# Side-chain preferences at the interface of a minibinder with a DUF3126 protein

The target was a DUF3126 family protein from Euryarchaeota, possibly a single domain of it. Its site combined a sheet bearing aromatic and charged side chains with an adjoining helix and loop near the C-terminus.

Target sequence: MAVNREQQQKVLTKVREILSTYHTRDAVKIELESRGFTIRAEHGDVVSLENTPAEIFVQLFVNDRGDIVDTHVVTFEEIELRPPAKE

Starting sequence of the 91-residue minibinder: NEYAGLSPEEREARGRELFRDALKDLFMIAQHRARRVRATGRVELFRRRLLREIRRLLREAGRRLTRKYLRRFLEAVEYYMEEFEEVARQQ

Backbone model:
């Protein structure tokens, strides 16, 4: 099934709101999980989460104190399209 | 075998699913190592770590992806390596 673009935008907006409101790994994980995100990977200073129905991937970069120091929020389509299609 | 017993339609869907998974891992690793270069200036260290991680992802992709999606994955690796080298040149 194709992703619902309106729903995807609503989830993206909420993700950005969560990331502007909460500043620790633990708080952001709780909020994103409540919104349908699941942990894809957690290794040292990086946590990645995804919401498959909305096709959204989130990457959190965390310092030794558990504070978020950087984030990436992208759609699955954006990841697929970063390399230009040769056809 | 990831594709055993699948119809042509199921095989394509599974191939795309596995390709998306591989791309998420590649994206995560490449962005992480580029960020570490920007933060520390330690280009040689993080190039070496990125190459090690990419070799692992390529071995996994070679086992799991269809020929079509492996080709696309190799193009993505080339793209993210060039992006990393651009960051490295700025240090």
């Amino acid at each position: 099934m194709a992703v619902n673009r309106e729903q995807q935008q609503k989830v993206l907006t909420k993700v950005r709101e969560i990331l502007s409101t909460y500043h620790t790994r633990d708080a952001v994980k709780i909020e994103l999980e409540s919104r349908g995100f699941t942990i894809r990977a957690e290794h040292g200073d990086v946590v990645s989460l995804e919401n498959t129905p909305a096709e959204i991937f989130v990457q959190l970069f965390v310092n030794d104190r558990g504070d978020i120091v950087d984030t990436h929020v992208v759609t699955f389509e954006e990841i697929e399209l970063r390399p230009p299609a040769k056809e | 075998n990831e594709y055993a017993g699948l119809s042509p339609e199921e095989r394509e869907a599974r191939g795309r699913e596995l390709f998306r998974d591989a791309l998420k891992d590649l994206f995560m690793i490449a962005q992480h190592r580029a960020r570490r270069v920007r933060a520390t200036g330690r280009v040689e260290l993080f190039r070496r770590r990125l190459l090690r991680e990419i070799r692992r992802l390529l071995r996994e992709a070679g086992r799991r992806l269809t020929r079509k999606y492996l080709r696309r994955f190799l193009e993505a690796v080339e793209y993210y390596m060039e992006e990393f080298e651009e960051v490295a040149r700025q240090q």

The binder met this site through its first and third helices. All structures and outcomes were computed rather than measured, with effects on binding inferred from models of each complex.

## The middle of the first helix and its surroundings

Changing binder methionine 28 to tyrosine was predicted to loosen the grip on the target. The methionine had rested against target Ala41, Ser48 and Gln59. A rigid ring may have fitted there less easily than a flexible chain, but the mutant could not be placed reliably.

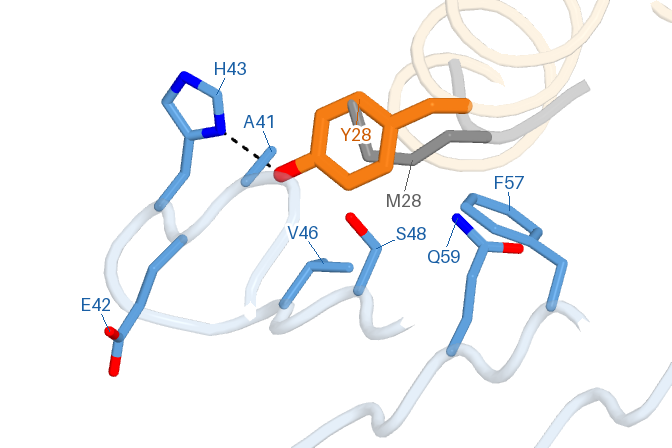
Methionine 28 to tyrosine near target Ala41, Ser48 and Gln59, with the old side chain gray, the new one orange and target residues blue. These views use one predicted model apiece and draw its polar contacts as dashes; a bond that most other predictions lack is treated as absent in the text.

Against the starting design, the lysine 24 to histidine mutant was predicted to be a far weaker binder. The lysine had formed a salt bridge with target Glu50 and lain along Arg40, Phe57 and Phe76. No dependable model of the complex emerged, leaving the cause uncertain.

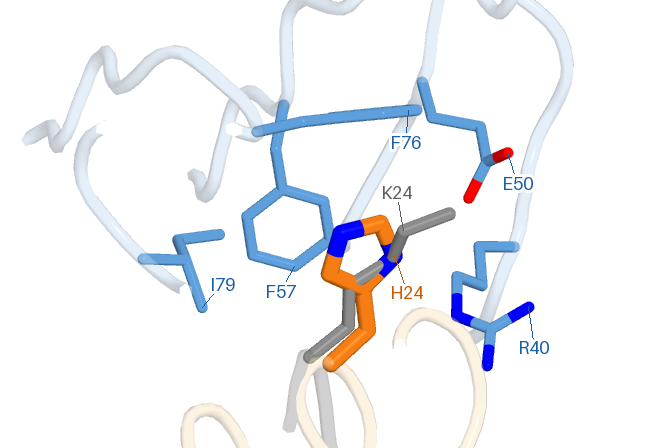
Lysine 24 to histidine near target Glu50, Phe57 and Phe76.

With lysine 24 to arginine, modelled binding far outperformed the start, making this the best design so far. Arginine kept the bridge to target Glu50 and the contact with Phe76, still close to the like-charged Arg40. Elsewhere, binder Met28 reached target Phe57 and binder Glu83 paired with target Arg82, while some other packing was lost. The benefit may therefore have come from a wider adjustment.

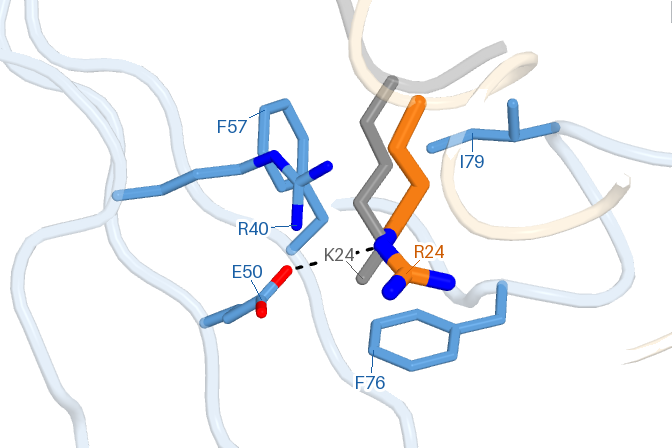
Lysine 24 to arginine near target Arg40, Glu50 and Phe76.

With arginine 16 to phenylalanine, arginine 20 to glutamate, aspartate 25 to serine and glutamate 75 to phenylalanine in place, predicted binding was far weaker than for the Arg24 design. Both replaced arginines had paired with target Glu80, and binder Arg20 also with target Glu55. The aspartate had paired with target Arg40, and the glutamate had touched target Lys86. Lost charge complementarity was a plausible cause, although the pose was unresolved and no edit was isolated.

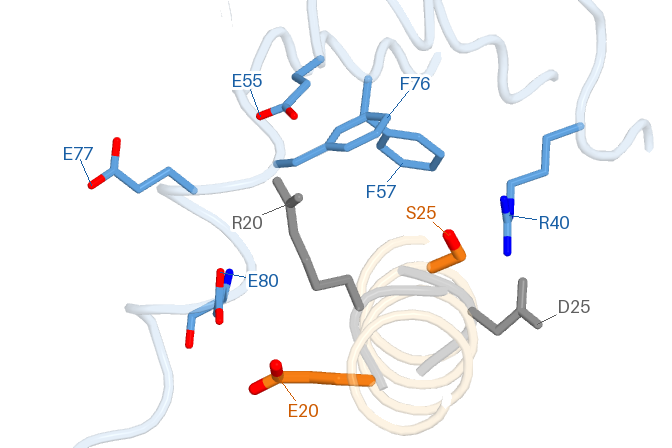
Arginine 20 to glutamate and aspartate 25 to serine, overlaid on the earlier pose near target Arg40, Glu55 and Glu80.

The computed grip loosened greatly on combining arginine 16 to leucine, arginine 20 to glutamine, glutamine 31 to valine and arginine 35 to alanine. These edits removed positive partners of target Glu55, Asp70 and Glu80 and shortened a side chain that had touched target His72. Without a trustworthy pose or single edits, their contributions could not be separated.

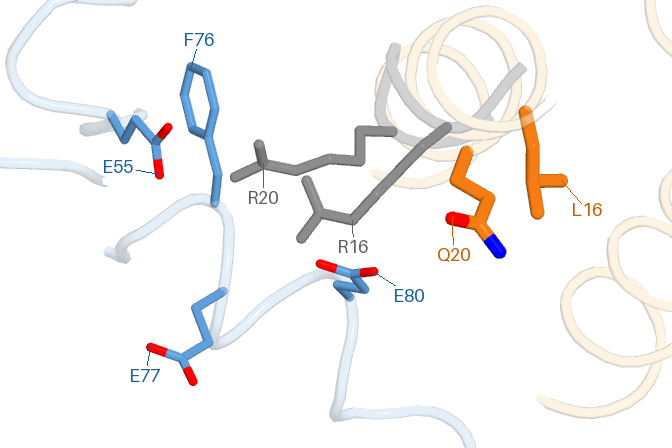
Arginine 20 to glutamine and arginine 16 to leucine, overlaid on the earlier pose near target Glu55 and Glu80.

A mutant carrying arginine 24 to tryptophan, phenylalanine 27 to tyrosine, methionine 28 to leucine and tyrosine 80 to valine was expected to be a much weaker binder than the best design so far. The original residues had covered target Phe57, Val74, Phe76 and Arg82, among others. Reshaping so much of the surface may have spoiled the fit, but the new arrangement remained uncertain.

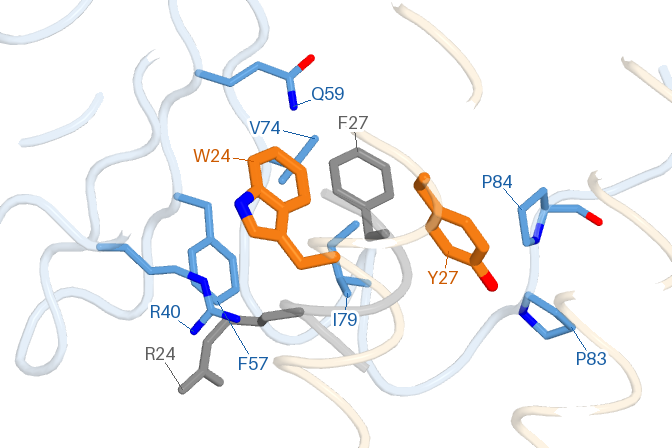
Arginine 24 to tryptophan and phenylalanine 27 to tyrosine near target Arg40, Phe57 and Val74.

Predicted binding of the leucine 23 to isoleucine mutant fell far short of the best design so far. Leucine had touched target Glu80, and isoleucine touched Ile79 as well. However, binder Arg16, Phe27 and Met28 lost contact with target Glu80, Arg82 and Phe57, respectively, suggesting that even this conservative edit shifted the helix.

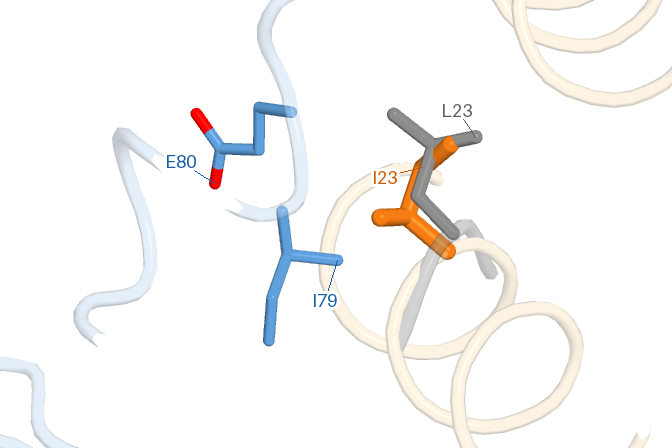
Leucine 23 to isoleucine near target Ile79 and Glu80.

With arginine 24 to valine, modelled binding was about the same, and Arg24 was retained. Valine gave up the bridge to target Glu50 but lay against Arg40, Phe57 and Phe76. Nonpolar packing and relief from repulsion by target Arg40 may have offset the loss.

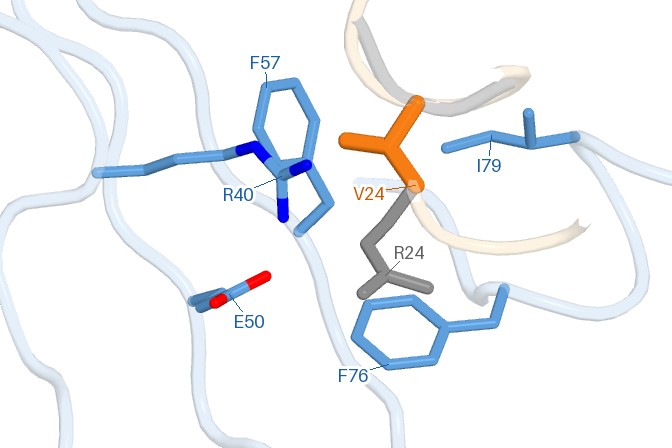
Arginine 24 to valine near target Arg40, Glu50, Phe57 and Phe76.

## The flanks of the interface

Changing tyrosine 80 to arginine, in the binder's third helix, loosened the predicted grip. The ring had leaned on target Arg82, whereas arginine hydrogen-bonded to the backbone of target Ile79. Binder Phe27 also lost contact with target Arg82, whose neighbourhood probably disfavored another positive charge.

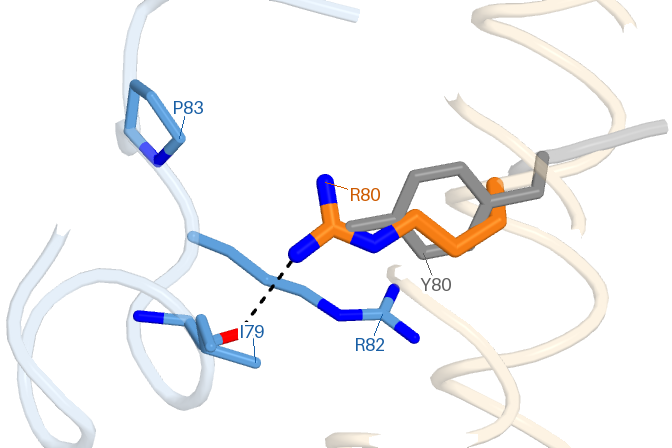
Tyrosine 80 to arginine near target Ile79 and Arg82.

The arginine 35 to phenylalanine mutant was predicted to be the stronger binder and became the best design so far. This position, late in the first helix, traded a salt bridge with target Asp70 for packing against Asp45 and Val69, while keeping Phe61. An aromatic ring plausibly suited the hydrophobic patch formed by the latter pair.

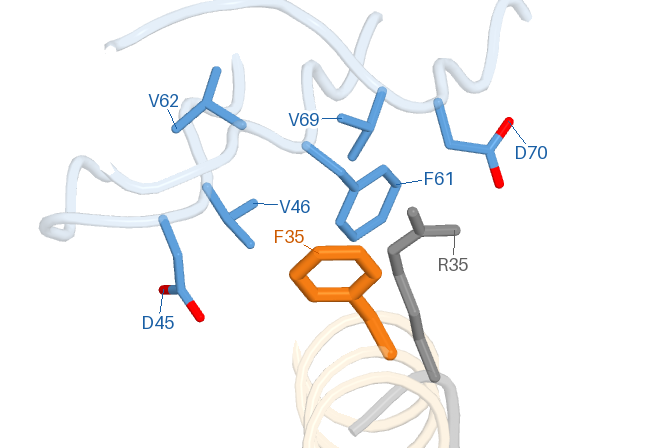
Arginine 35 to phenylalanine near target Phe61, Val69 and Asp70.

Together, aspartate 25 to tyrosine, methionine 28 to serine, glutamate 75 to tryptophan and alanine 76 to tyrosine greatly underperformed the Phe35 design in computed binding. Binder Tyr25 only grazed target Arg40, where aspartate had made a salt bridge. Binder Ser28 hydrogen-bonded to target Ser48 and Gln59 but lost much of the methionine's packing. In the third helix, Trp75 found no lasting partner, and Tyr76 met target Glu80 and Arg82 instead of Pro83. The new contacts apparently failed to repay the losses, though no single edit could be blamed.

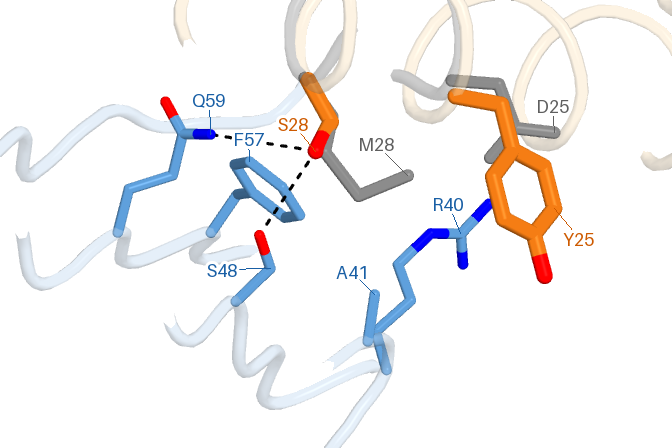
Methionine 28 to serine and aspartate 25 to tyrosine near target Arg40, Ser48 and Gln59.

With arginine 36 to glutamine, predicted binding was stronger, and the edit was carried forward. A hydrogen bond replaced the salt bridge to target Asp45, and binder His32 gained packing against that loop residue. The smaller, neutral side chain may have let the first helix settle better against the loop.

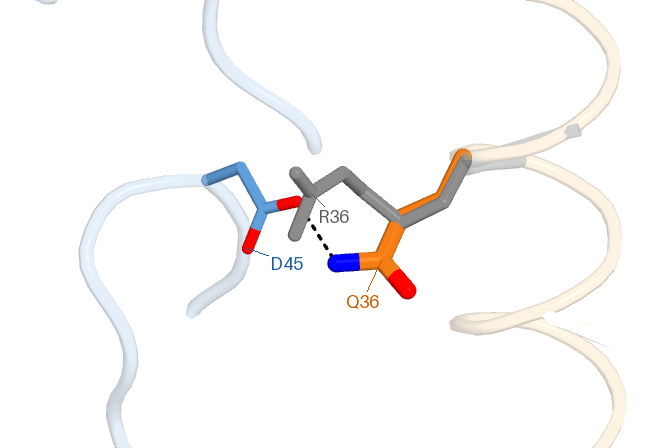
Arginine 36 to glutamine near target Asp45.

Changing arginine 72 to asparagine neither tightened nor loosened the modelled grip and was not kept. This third-helix position and binder Arg16 both lost their bridges to target Glu80, while binder Arg20 gained contact with target Phe76. Those bridges thus appeared dispensable here.

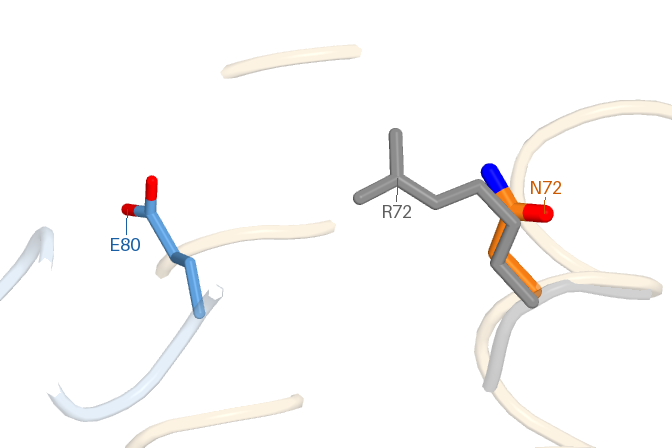
Arginine 72 to asparagine near target Glu80.

## The target's C-terminal helix and the bordering loops

A mutant combining phenylalanine 19 to tryptophan, leucine 23 to valine, phenylalanine 27 to tyrosine and tyrosine 80 to glutamate was expected to be a stronger binder than the Gln36 design, and all four edits were kept. Binder Trp19 rested on target Glu80, which phenylalanine had scarcely reached, while position 23 moved its contact to target Ile79. Binder Tyr27 preserved most of the earlier ring's packing, and binder Glu80 formed a salt bridge with target Arg82. That pairing was consistent with the poorer result for arginine at the same position, but the credit belonged to the set.

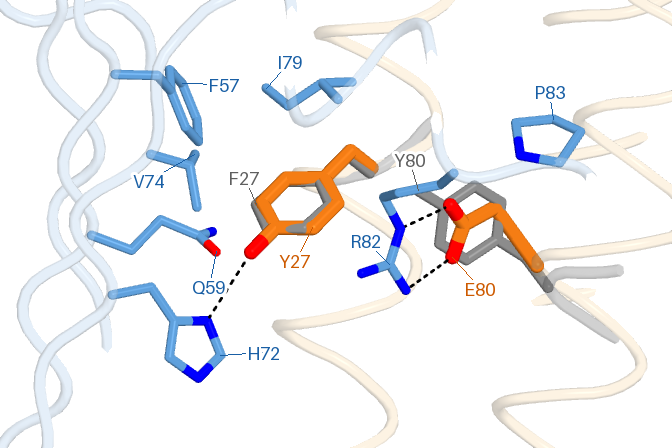
Phenylalanine 27 to tyrosine and tyrosine 80 to glutamate near target Phe57, Val74 and Arg82.

Predicted binding of the valine 23 to methionine mutant paralleled this new best design, so valine stayed. Methionine reached beyond target Ile79 to Glu80 and Pro83, but the added contact brought no evident benefit.

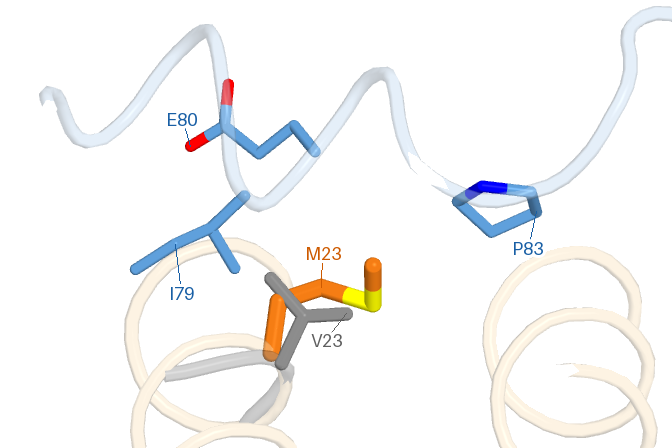
Valine 23 to methionine near target Ile79, Glu80 and Pro83.

With tyrosine 79 to tryptophan in the third helix, computed binding was essentially unchanged, and tyrosine was retained. Both rings lay against target Arg82, Pro83 and Pro84, with tryptophan adding a hydrogen bond to the Arg82 backbone. Either aromatic face seemed adequate for the prolines.

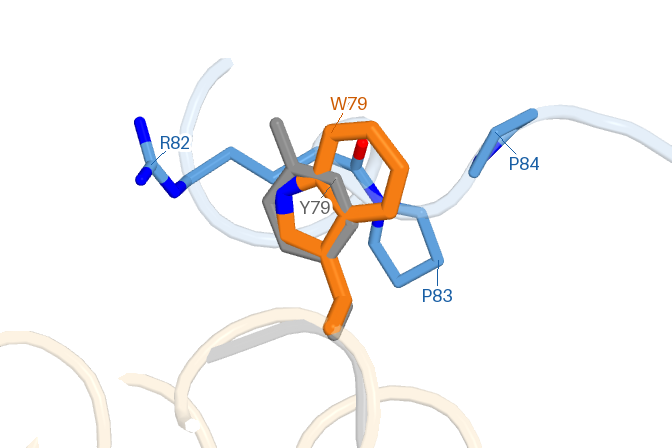
Tyrosine 79 to tryptophan near target Arg82, Pro83 and Pro84.

Changing tyrosine 27 to serine sharply loosened the predicted grip. From the middle of the first helix, the ring had spanned target Phe57, Val74, Ile79 and Arg82. Serine offered only a hydrogen bond to target Arg82, probably leaving the hydrophobic surface between sheet and helix uncovered.

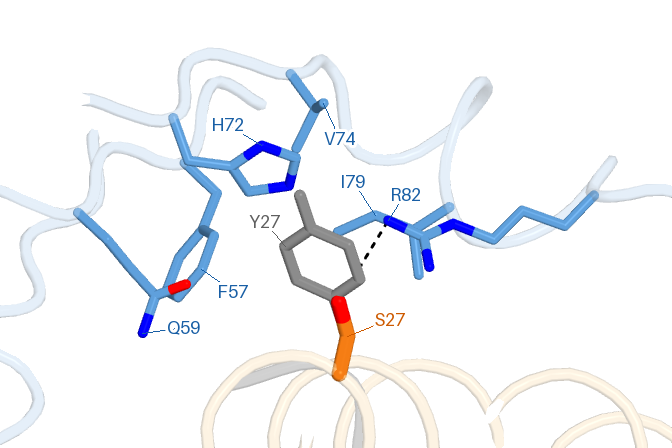
Tyrosine 27 to serine near target Phe57, Val74, Ile79 and Arg82.

The glutamine 36 to asparagine mutant was predicted to bind about as well as the best design so far, and glutamine remained. Both amides hydrogen-bonded to target Asp45, suggesting that either length sufficed.

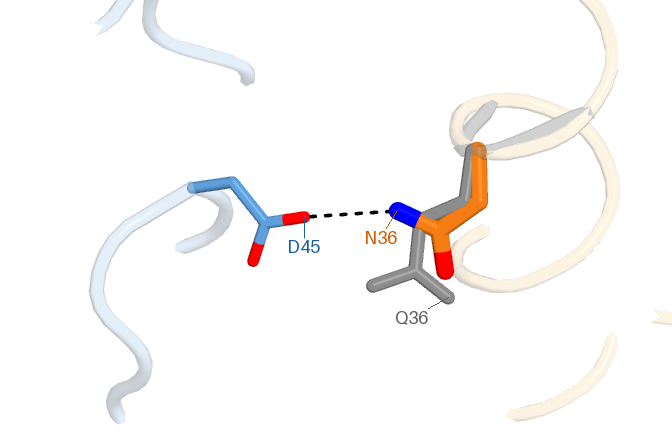
Glutamine 36 to asparagine near target Asp45.

## The interface as a whole

The best design overall differed from the start at Trp19, Val23, Arg24, Tyr27, Phe35, Gln36 and Glu80, and its predicted binding was far stronger.

Final sequence: NEYAGLSPEEREARGRELWRDAVRDLYMIAQHRAFQVRATGRVELFRRRLLREIRRLLREAGRRLTRKYLRRFLEAVEYEMEEFEEVARQQ

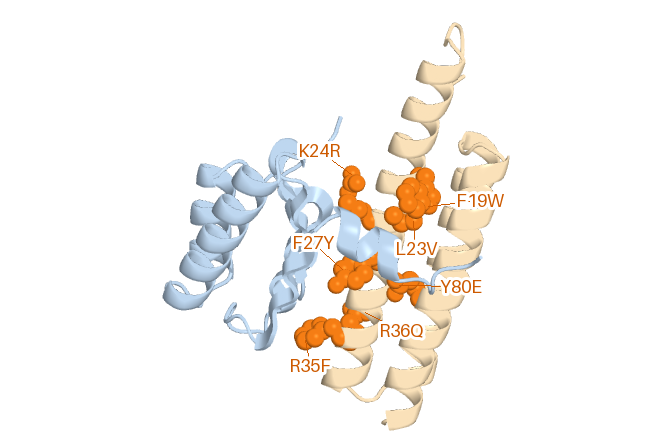
The final complex, with the target pale blue, the binder pale orange and side chains differing from the start as orange spheres.

The predictions favored a first helix with an aromatic ring at position 27 over target Phe57 and Val74, methionine at 28 against the sheet, phenylalanine at 35 on target Phe61 and Val69, and a neutral amide at 36 beside target Asp45. Arginine and valine served comparably at 24. In the third helix, either aromatic tried at 79 covered the target's prolines. Around this core, the preferred design matched charges, with binder Arg20 facing target Glu55 and Glu80, binder Asp21 and Asp25 facing target Arg40, and binder Glu80 facing target Arg82, although none of these pairings was tested alone.

The predictions disfavored histidine at binder position 24, serine at 27, tyrosine at 28 and arginine at 80, as well as removing several charged partners at once. Position 23 called for care, since valine and methionine were interchangeable in one background while isoleucine was strongly disfavored in another.